Biochemist: The target is the plasmid partitioning protein ParA from the Pseudomonas syringae group: MSLHLCRIVDGELWIKSQRVCMPYPVDTFLLSGGKVLIRLEPSAGKVFNRNIFAILMTGEVLWQIDESPHGTQADKPFISLCCDDNDQIVVGCWNGVTYAVDAENGEIRVIQFDK

The starting binder is a nanobody, numbered sequentially along its chain: EVQLVESGGGVVQPGGSLRLSCAASGFTFSSYAMYWYRQAAGIERELIASITSDGRTNYVKSVKGRFTISRDNSENTMYLQMNSLRAEDTGLYYCATLIPPRGSSTWQWHWGQGTLVTVSS

Predicted structure:
Amino acid sequence: MSLHLCRIVDGELWIKSQRVCMPYPVDTFLLSGGKVLIRLEPSAGKVFNRNIFAILMTGEVLWQIDESPHGTQADKPFISLCCDDNDQIVVGCWNGVTYAVDAENGEIRVIQFDK
Amino acid sequence: EVQLVESGGGVVQPGGSLRLSCAASGFTFSSYAMYWYRQAAGIERELIASITSDGRTNYVKSVKGRFTISRDNSENTMYLQMNSLRAEDTGLYYCATLIPPRGSSTWQWHWGQGTLVTVSS
Repeated sequence: MSLHLCRIVDGELWIKSQRVCMPYPVDTFLLSGGKVLIRLEPSAGKVFNRNIFAILMTGEVLWQIDESPHGTQADKPFISLCCDDNDQIVVGCWNGVTYAVDAENGEIRVIQFDK
Repeated sequence: EVQLVESGGGVVQPGGSLRLSCAASGFTFSSYAMYWYRQAAGIERELIASITSDGRTNYVKSVKGRFTISRDNSENTMYLQMNSLRAEDTGLYYCATLIPPRGSSTWQWHWGQGTLVTVSS
């Protein structure tokens, strides 16, 4: 039931027949703890590294993810968003580092350094 | 119809403090979350603090412990207390909210004009 209340149409997020405007197209969403987590796909040439938001089912934005503190590139958005088998929120960053995300506040913790 | 007016920006030295205010009108203030965004040169606006309609707060890591968001629903006003200011806090500070227009199924962002904070010696 709850999954049918959230969808992406042409890069726009819909919650309960309400369209929620975001600054870039929404590429991916998942549900976690009664929140909708979304990953935005920034435009080419724009630096928008904090590209994951948590949105309550009321439409209120709860948090925007912390920026990765690792690597020397300026342009290092998150490129993946998923849930593991333990309901941990996992994000991959363009800099090759993988993080767990605290679903309540958007803070990140390294779980793997990749190349 | 929706109006958000920021005030309290200025020039301060590093380590100083400022208090920003956002006066809101044209909607039921107490029913919606309120937000502070910051725009530094060369980057997009970023959310730095949020306060939900029921008073839950969240902060970006770079300001946590230094900045405090609050709201006074009787005055239709949101605040940002900024302490221990650093040069990297320089930027335009925007008040924002996400609400549907009357009769609309589309929640839209509404923004103030911004208030400039400059942290320099």

How does it sit?

Structural biologist: Its CDR3 loop pairs backbone to backbone with target R19 and C21. CDR1 and CDR2 meet target E60 through L62, while framework E46 and K64 form salt bridges with target R50 and E107. All structures and outcomes here are computed predictions, with nothing measured.

Biochemist: Each step starts from the best design so far, the parent. Does N58Q in the binder improve or spoil binding?

Structural biologist: It is predicted to spoil it badly. N58, in CDR2, rests against target N105. Glutamine keeps the amide but adds a methylene, perhaps too much length here, and the binder can no longer be placed reliably.

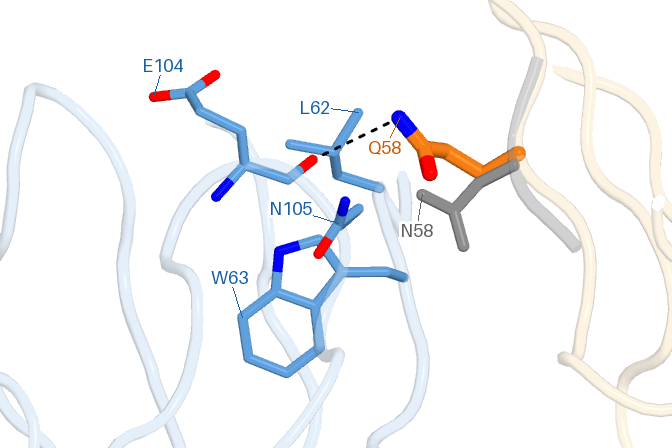
N58Q is shown with the old side chain gray, the new one orange, and target L62, W63, E104 and N105 blue. Throughout, dashed lines are the polar contacts of just the one model drawn; the text goes by what most predictions agree on, which may be fewer bonds.

Biochemist: Would T106L hold the target more firmly?

Structural biologist: No, less firmly, by prediction. In CDR3, T106 lies against target R19 and hydrogen-bonds to it. Leucine has no hydroxyl for that bond, and the variant's placement is uncertain.

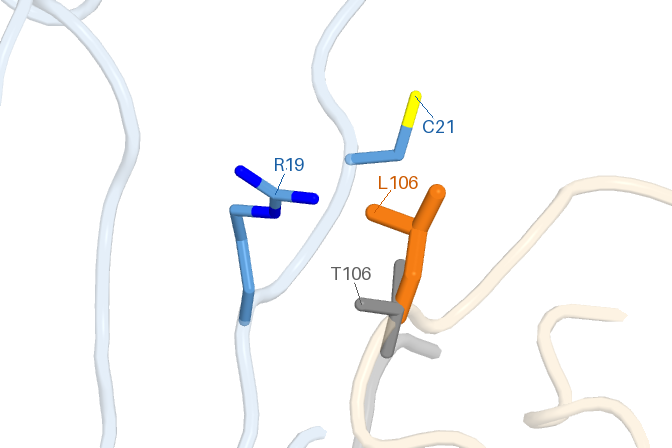
T106L is shown with target R19 and C21.

Biochemist: Should Y35R bind worse than the parent?

Structural biologist: Yes, far worse in the model. Y35, in CDR1, covers target V61 and hydrogen-bonds to its backbone. No dependable complex emerges with arginine, whose charge probably suits that nonpolar side chain poorly.

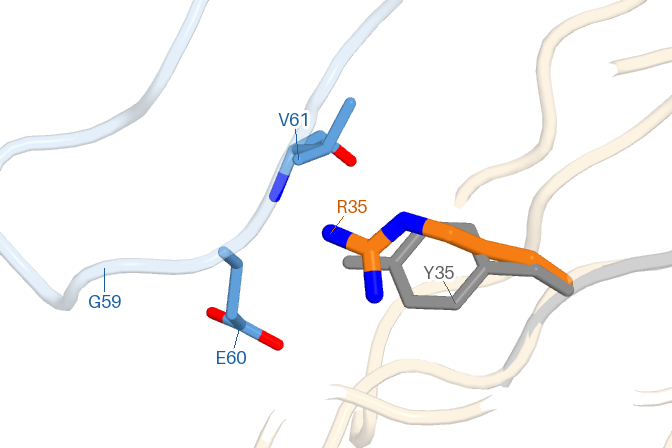
Y35R is laid onto the parent's pose beside target G59, E60 and V61.

Biochemist: Does binding get worse or better with N58D?

Structural biologist: Worse, the prediction says. Where asparagine sits against target N105, aspartate only grazes it, along with L62 and W63. Their shapes are similar, so the neutral amide seems to matter.

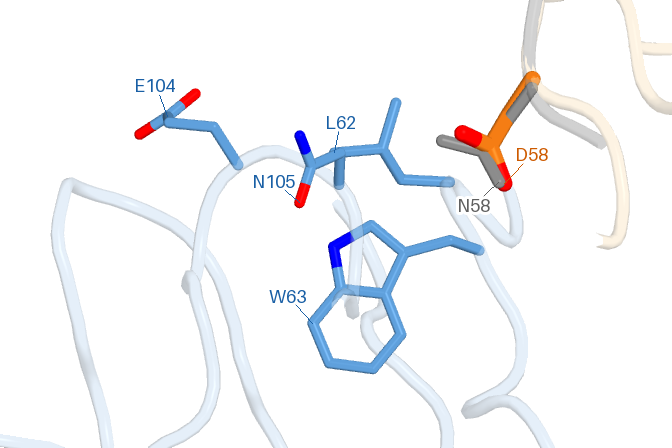
N58D is shown with target L62, W63, E104 and N105.

Biochemist: What consequence do Y35W, R56E and W107F have together?

Structural biologist: Predicted binding becomes much weaker. The ring against target V61 grows, and binder position 56, without a steady partner, reverses charge. Phenylalanine also lacks the ring nitrogen W107 can offer target Q18. The new arrangement is uncertain, and no single substitution can be blamed.

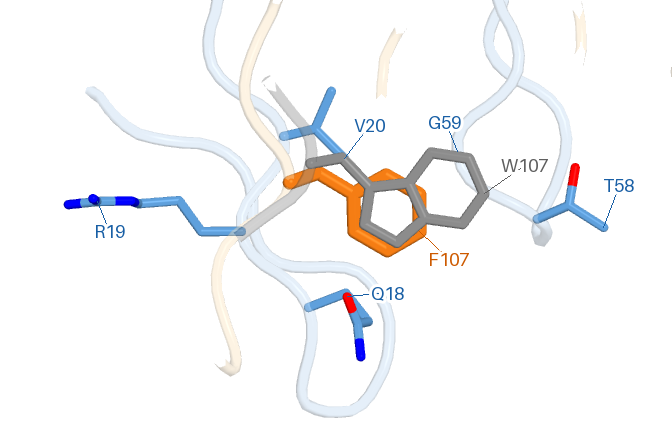
W107F is shown with target Q18, R19, V20, T58 and G59.

Biochemist: Is S50K with N58I and L98I worth pursuing?

Structural biologist: No, it is expected to bind far worse. Lysine replaces the small hydroxyl bonded to target L62's backbone, isoleucine replaces the amide beside target N105, and CDR3 position 98 changes its branching. Any could contribute, and the new contacts are unclear.

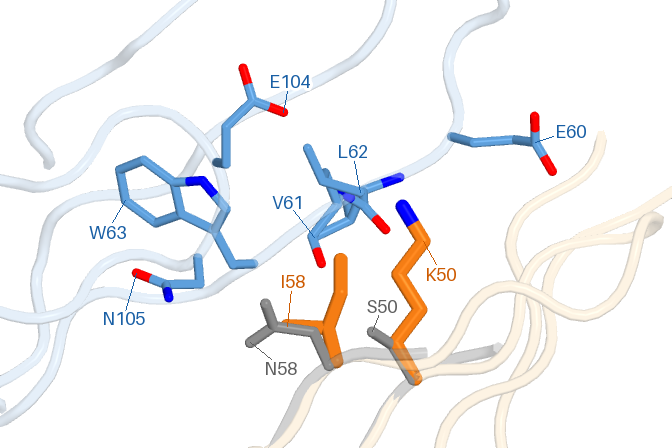
N58I and S50K are laid onto the parent's pose beside target E60 through W63, E104 and N105.

Biochemist: Does T106S tend to help or harm?

Structural biologist: It harms predicted binding. Serine keeps both the hydrogen bond and the packing with target R19. Elsewhere, binder W107 loses target G59 while binder L47 gains target W63. Threonine's methyl may help hold the loop in shape.

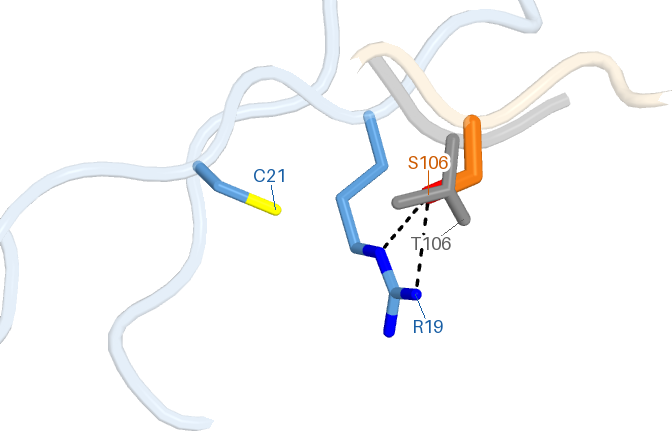
T106S is shown with target R19 and C21.

Biochemist: Would S104R give a firmer hold?

Structural biologist: No, a looser one is expected. Either residue merely brushes target Q18, but binder W107 loses its backbone bond to target C21, suggesting a disturbance further along CDR3.

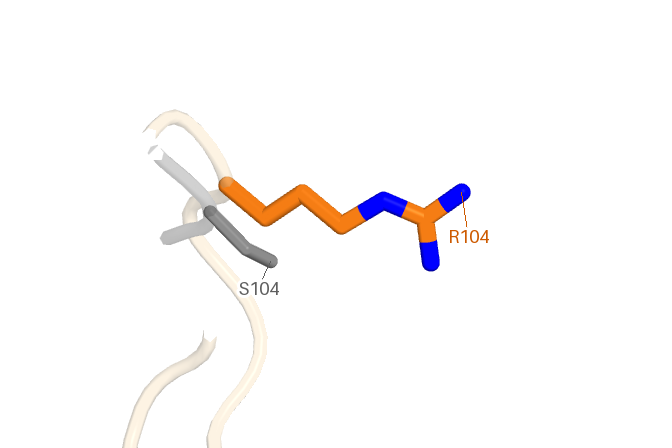
S104R is shown with no target residue close enough to draw.

Biochemist: Should N58L fall below the parent?

Structural biologist: Yes, far below in predicted binding. Leucine puts a bulkier, nonpolar group where the amide meets target N105, and no trustworthy pose results. Polarity may be part of the fit.

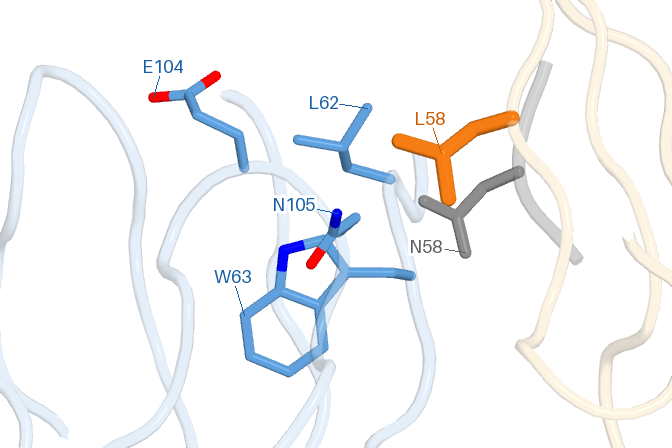
N58L is shown with target L62, W63, E104 and N105.

Biochemist: Is binding worse or better with L98F?

Structural biologist: Much worse, as modelled. L98 lightly contacts target V20, C21, G59 and V61. With phenylalanine the binder has no clear placement, so those light contacts may not mean there is room for a ring.

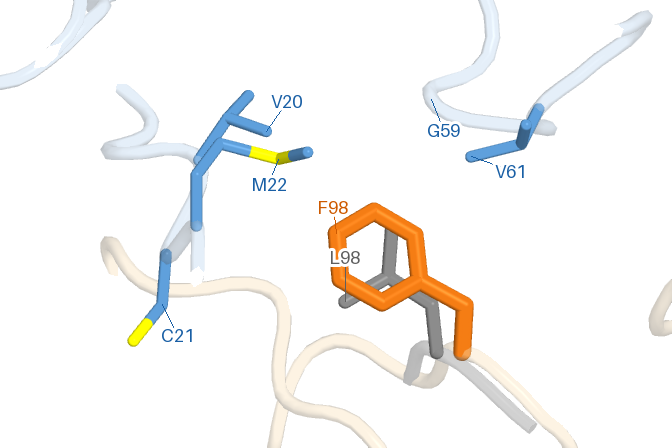
L98F is shown with target V20, C21, M22, G59 and V61.

Biochemist: What follows from combining A33Y, S104L and T106A?

Structural biologist: Computed binding weakens. Tyrosine adds bulk where A33 nestles against target E60, leucine replaces a peripheral serine, and alanine removes the hydroxyl that bonds to target R19. The resulting pose is doubtful, and the effects cannot be separated.

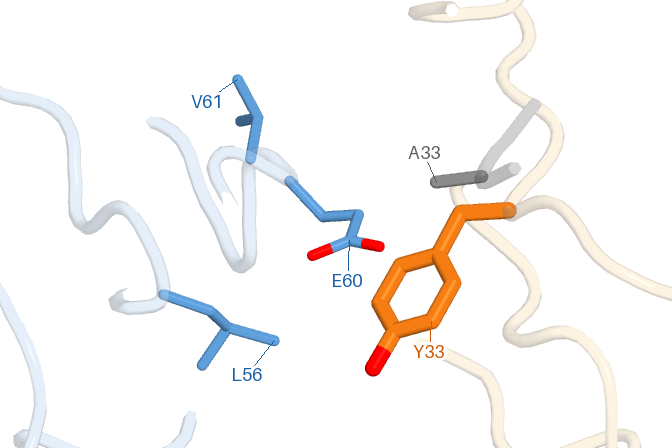
A33Y is shown with target L56, E60 and V61.

Biochemist: Is W109F worth keeping?

Structural biologist: No, its predicted binding is far worse. W109 bridges two target segments, hydrogen-bonding to C21's backbone and leaning on V61. Phenylalanine is smaller and cannot donate that bond, which may explain why no convincing complex appears.

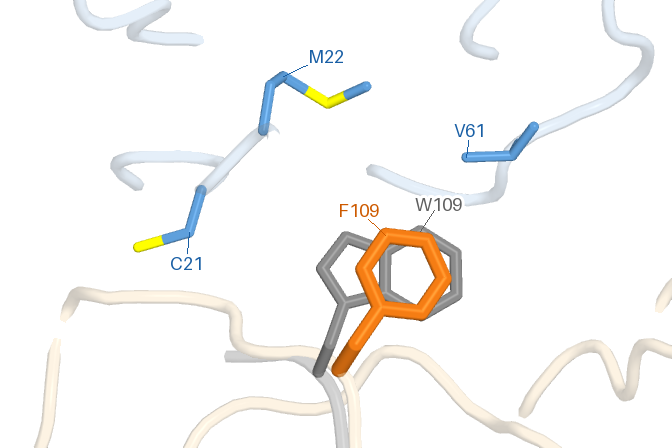
W109F is shown with target C21, M22 and V61.

Biochemist: Does N58H improve or spoil things?

Structural biologist: It spoils modelled binding severely. Histidine is polar, yet gives no reliable arrangement in place of asparagine's contact with target N105. The site appears sensitive to shape as well as chemistry.

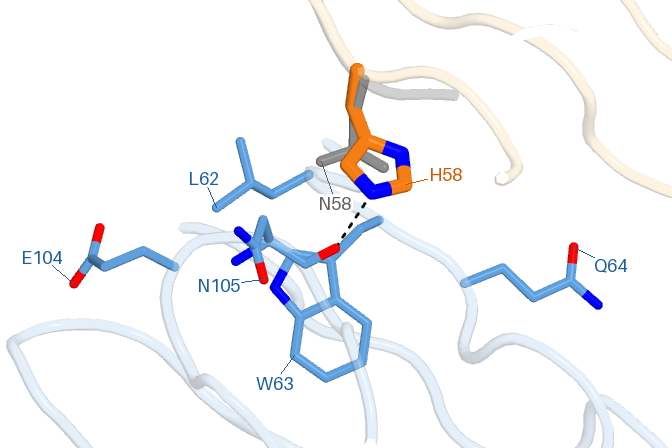
N58H is shown with target L62, W63, Q64, E104 and N105.

Biochemist: Would S105G grip more firmly?

Structural biologist: No, far less firmly, by prediction. S105 pairs with target R19 through its backbone. Glycine could do that too, but the pose becomes uncertain, possibly because its flexibility unsettles the loop.

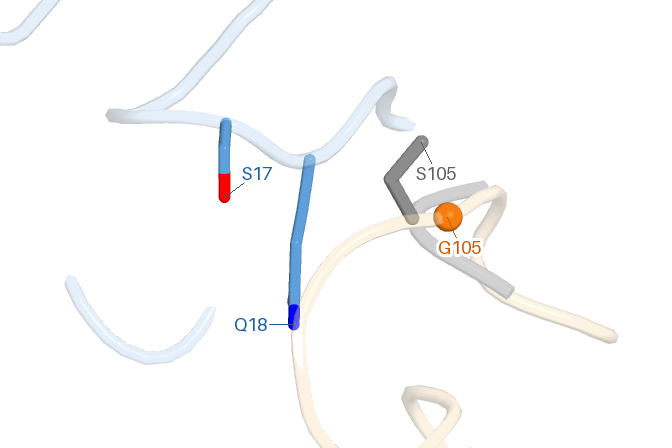
S105G is shown with target S17 and Q18.

Biochemist: Should P101S bind worse than the parent?

Structural biologist: No, it is predicted to bind better, and becomes the new parent. Neither residue has a steady target partner, so the contacts don't explain the gain. Removing proline's constraint might let CDR3 settle more comfortably.

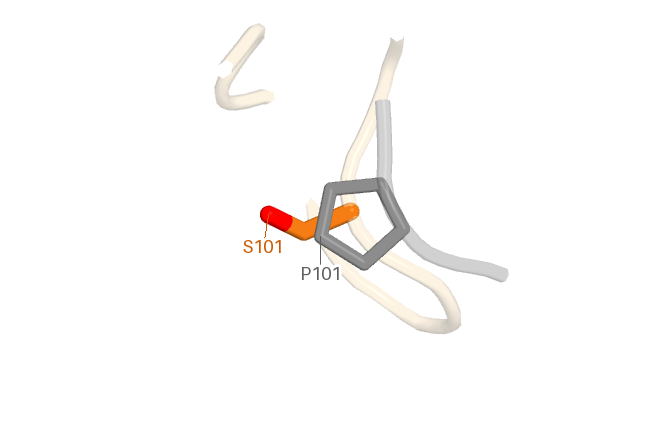
P101S is shown with no target residue close enough to draw.

Biochemist: Does Q108T make binding worse or better?

Structural biologist: Better in the model, so it is carried forward with P101S. Both residues only skim target C21, leaving no explanation in the contacts. Threonine favors extended backbones and might support the neighboring pairing.

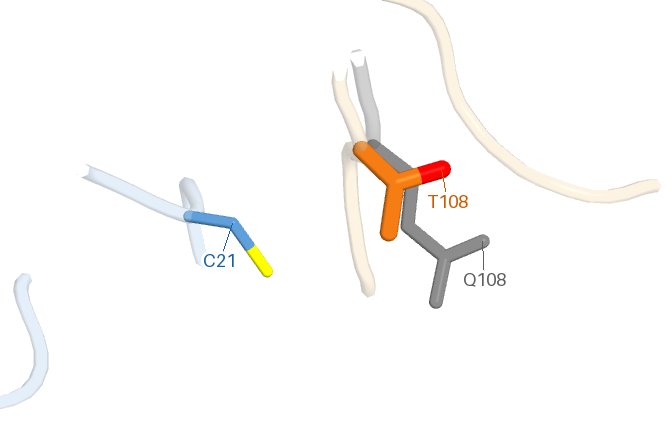
Q108T is shown with target C21.

Biochemist: What do I99V, S105R and W107R do together?

Structural biologist: Predicted binding becomes stronger, and all three join the parent. Position 99 still has no steady partner, and both arginines preserve the backbone pairing. R107 gives up tryptophan's contacts with target Q18 but keeps G59, lies against V20 and hydrogen-bonds to T58's backbone. Arginine's long stem and polar tip plausibly suit that mixed surface, though no substitution can take sole credit. Binder L47 meanwhile loses its backbone bond to target Q64.

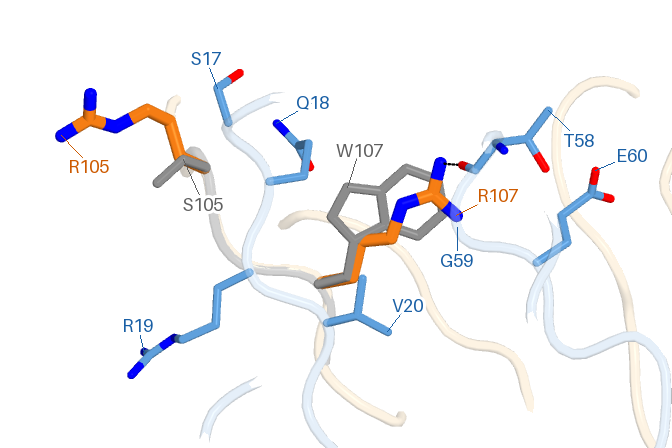
W107R and S105R are shown with target S17 through V20 and T58 through E60.

Biochemist: Is Y35I worth pursuing?

Structural biologist: Not for binding, which is predicted to stay about the same, so the parent keeps tyrosine. Isoleucine loses the hydrogen bond to target V61 but still presses against it, and binder L98 gains packing with target V20. Nonpolar contact may matter more here than the hydroxyl.

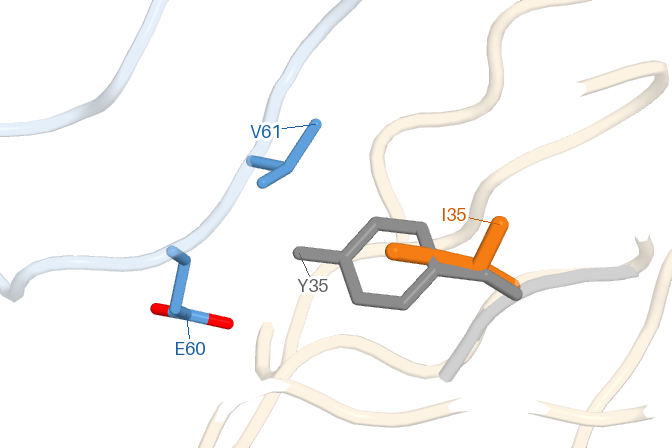
Y35I is shown with target E60 and V61.

Biochemist: Do T52S, R107Q and W109F together improve or spoil binding?

Structural biologist: They are expected to spoil it greatly. S52 retains only a faint contact with target E60, losing those with L56 and L62. Q107 keeps the backbone pairing but loses target V20, T58 and G59, while F109 keeps target V61 without the bond to C21. Binder A33 and S53 also lose their hydrogen bonds to target E60, and extra packing by framework E44 and L47 apparently cannot compensate. W109F is a suspect, given its earlier result alone, but the others may contribute.

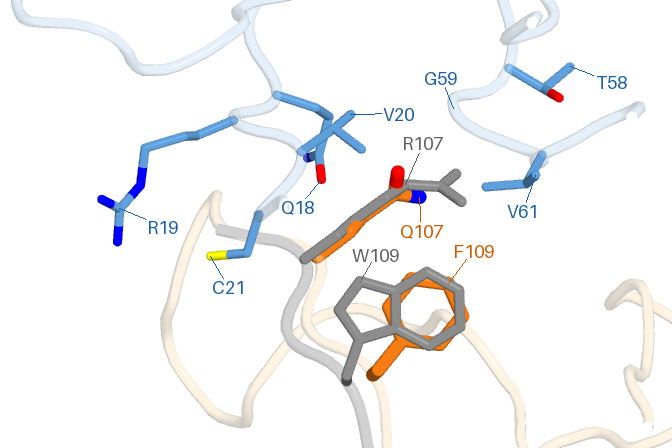
R107Q and W109F are shown with target Q18 through C21, T58, G59 and V61.

Biochemist: Which design comes out best overall?

Structural biologist: The one carrying I99V, P101S, S105R, W107R and Q108T, all in CDR3. It has a confidently modelled interface and is predicted to bind far better than the start: EVQLVESGGGVVQPGGSLRLSCAASGFTFSSYAMYWYRQAAGIERELIASITSDGRTNYVKSVKGRFTISRDNSENTMYLQMNSLRAEDTGLYYCATLVPSRGSRTRTWHWGQGTLVTVSS

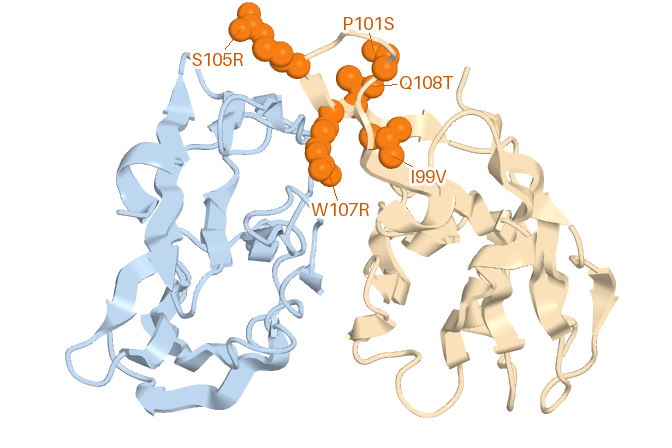
The final complex is shown with the target pale blue, the binder pale orange, and side chains that differ from the start as orange spheres.

Biochemist: So what does this target want from a binder?

Structural biologist: The predictions favor a CDR3 whose backbone pairs with target R19 and C21, with threonine at 106 and tryptophan at 109 supplying both packing and hydrogen bonds. Serine at 101 and threonine at 108 help, perhaps through loop shape, and arginines at 105 and 107 do well in combination with V99.

Elsewhere on the binder, they favor tyrosine or isoleucine at 35 against target V61, and asparagine at 58, which in the final complex hydrogen-bonds to target N105's backbone. Small A33, S50 and S53 hold target E60 and L62, while E46, R56 and K64 form salt bridges with target R50, E104 and E107 respectively.

They argue against replacing N58 or T106, and against arginine at 35 or 104, glycine at 105, and phenylalanine at 98 or 109.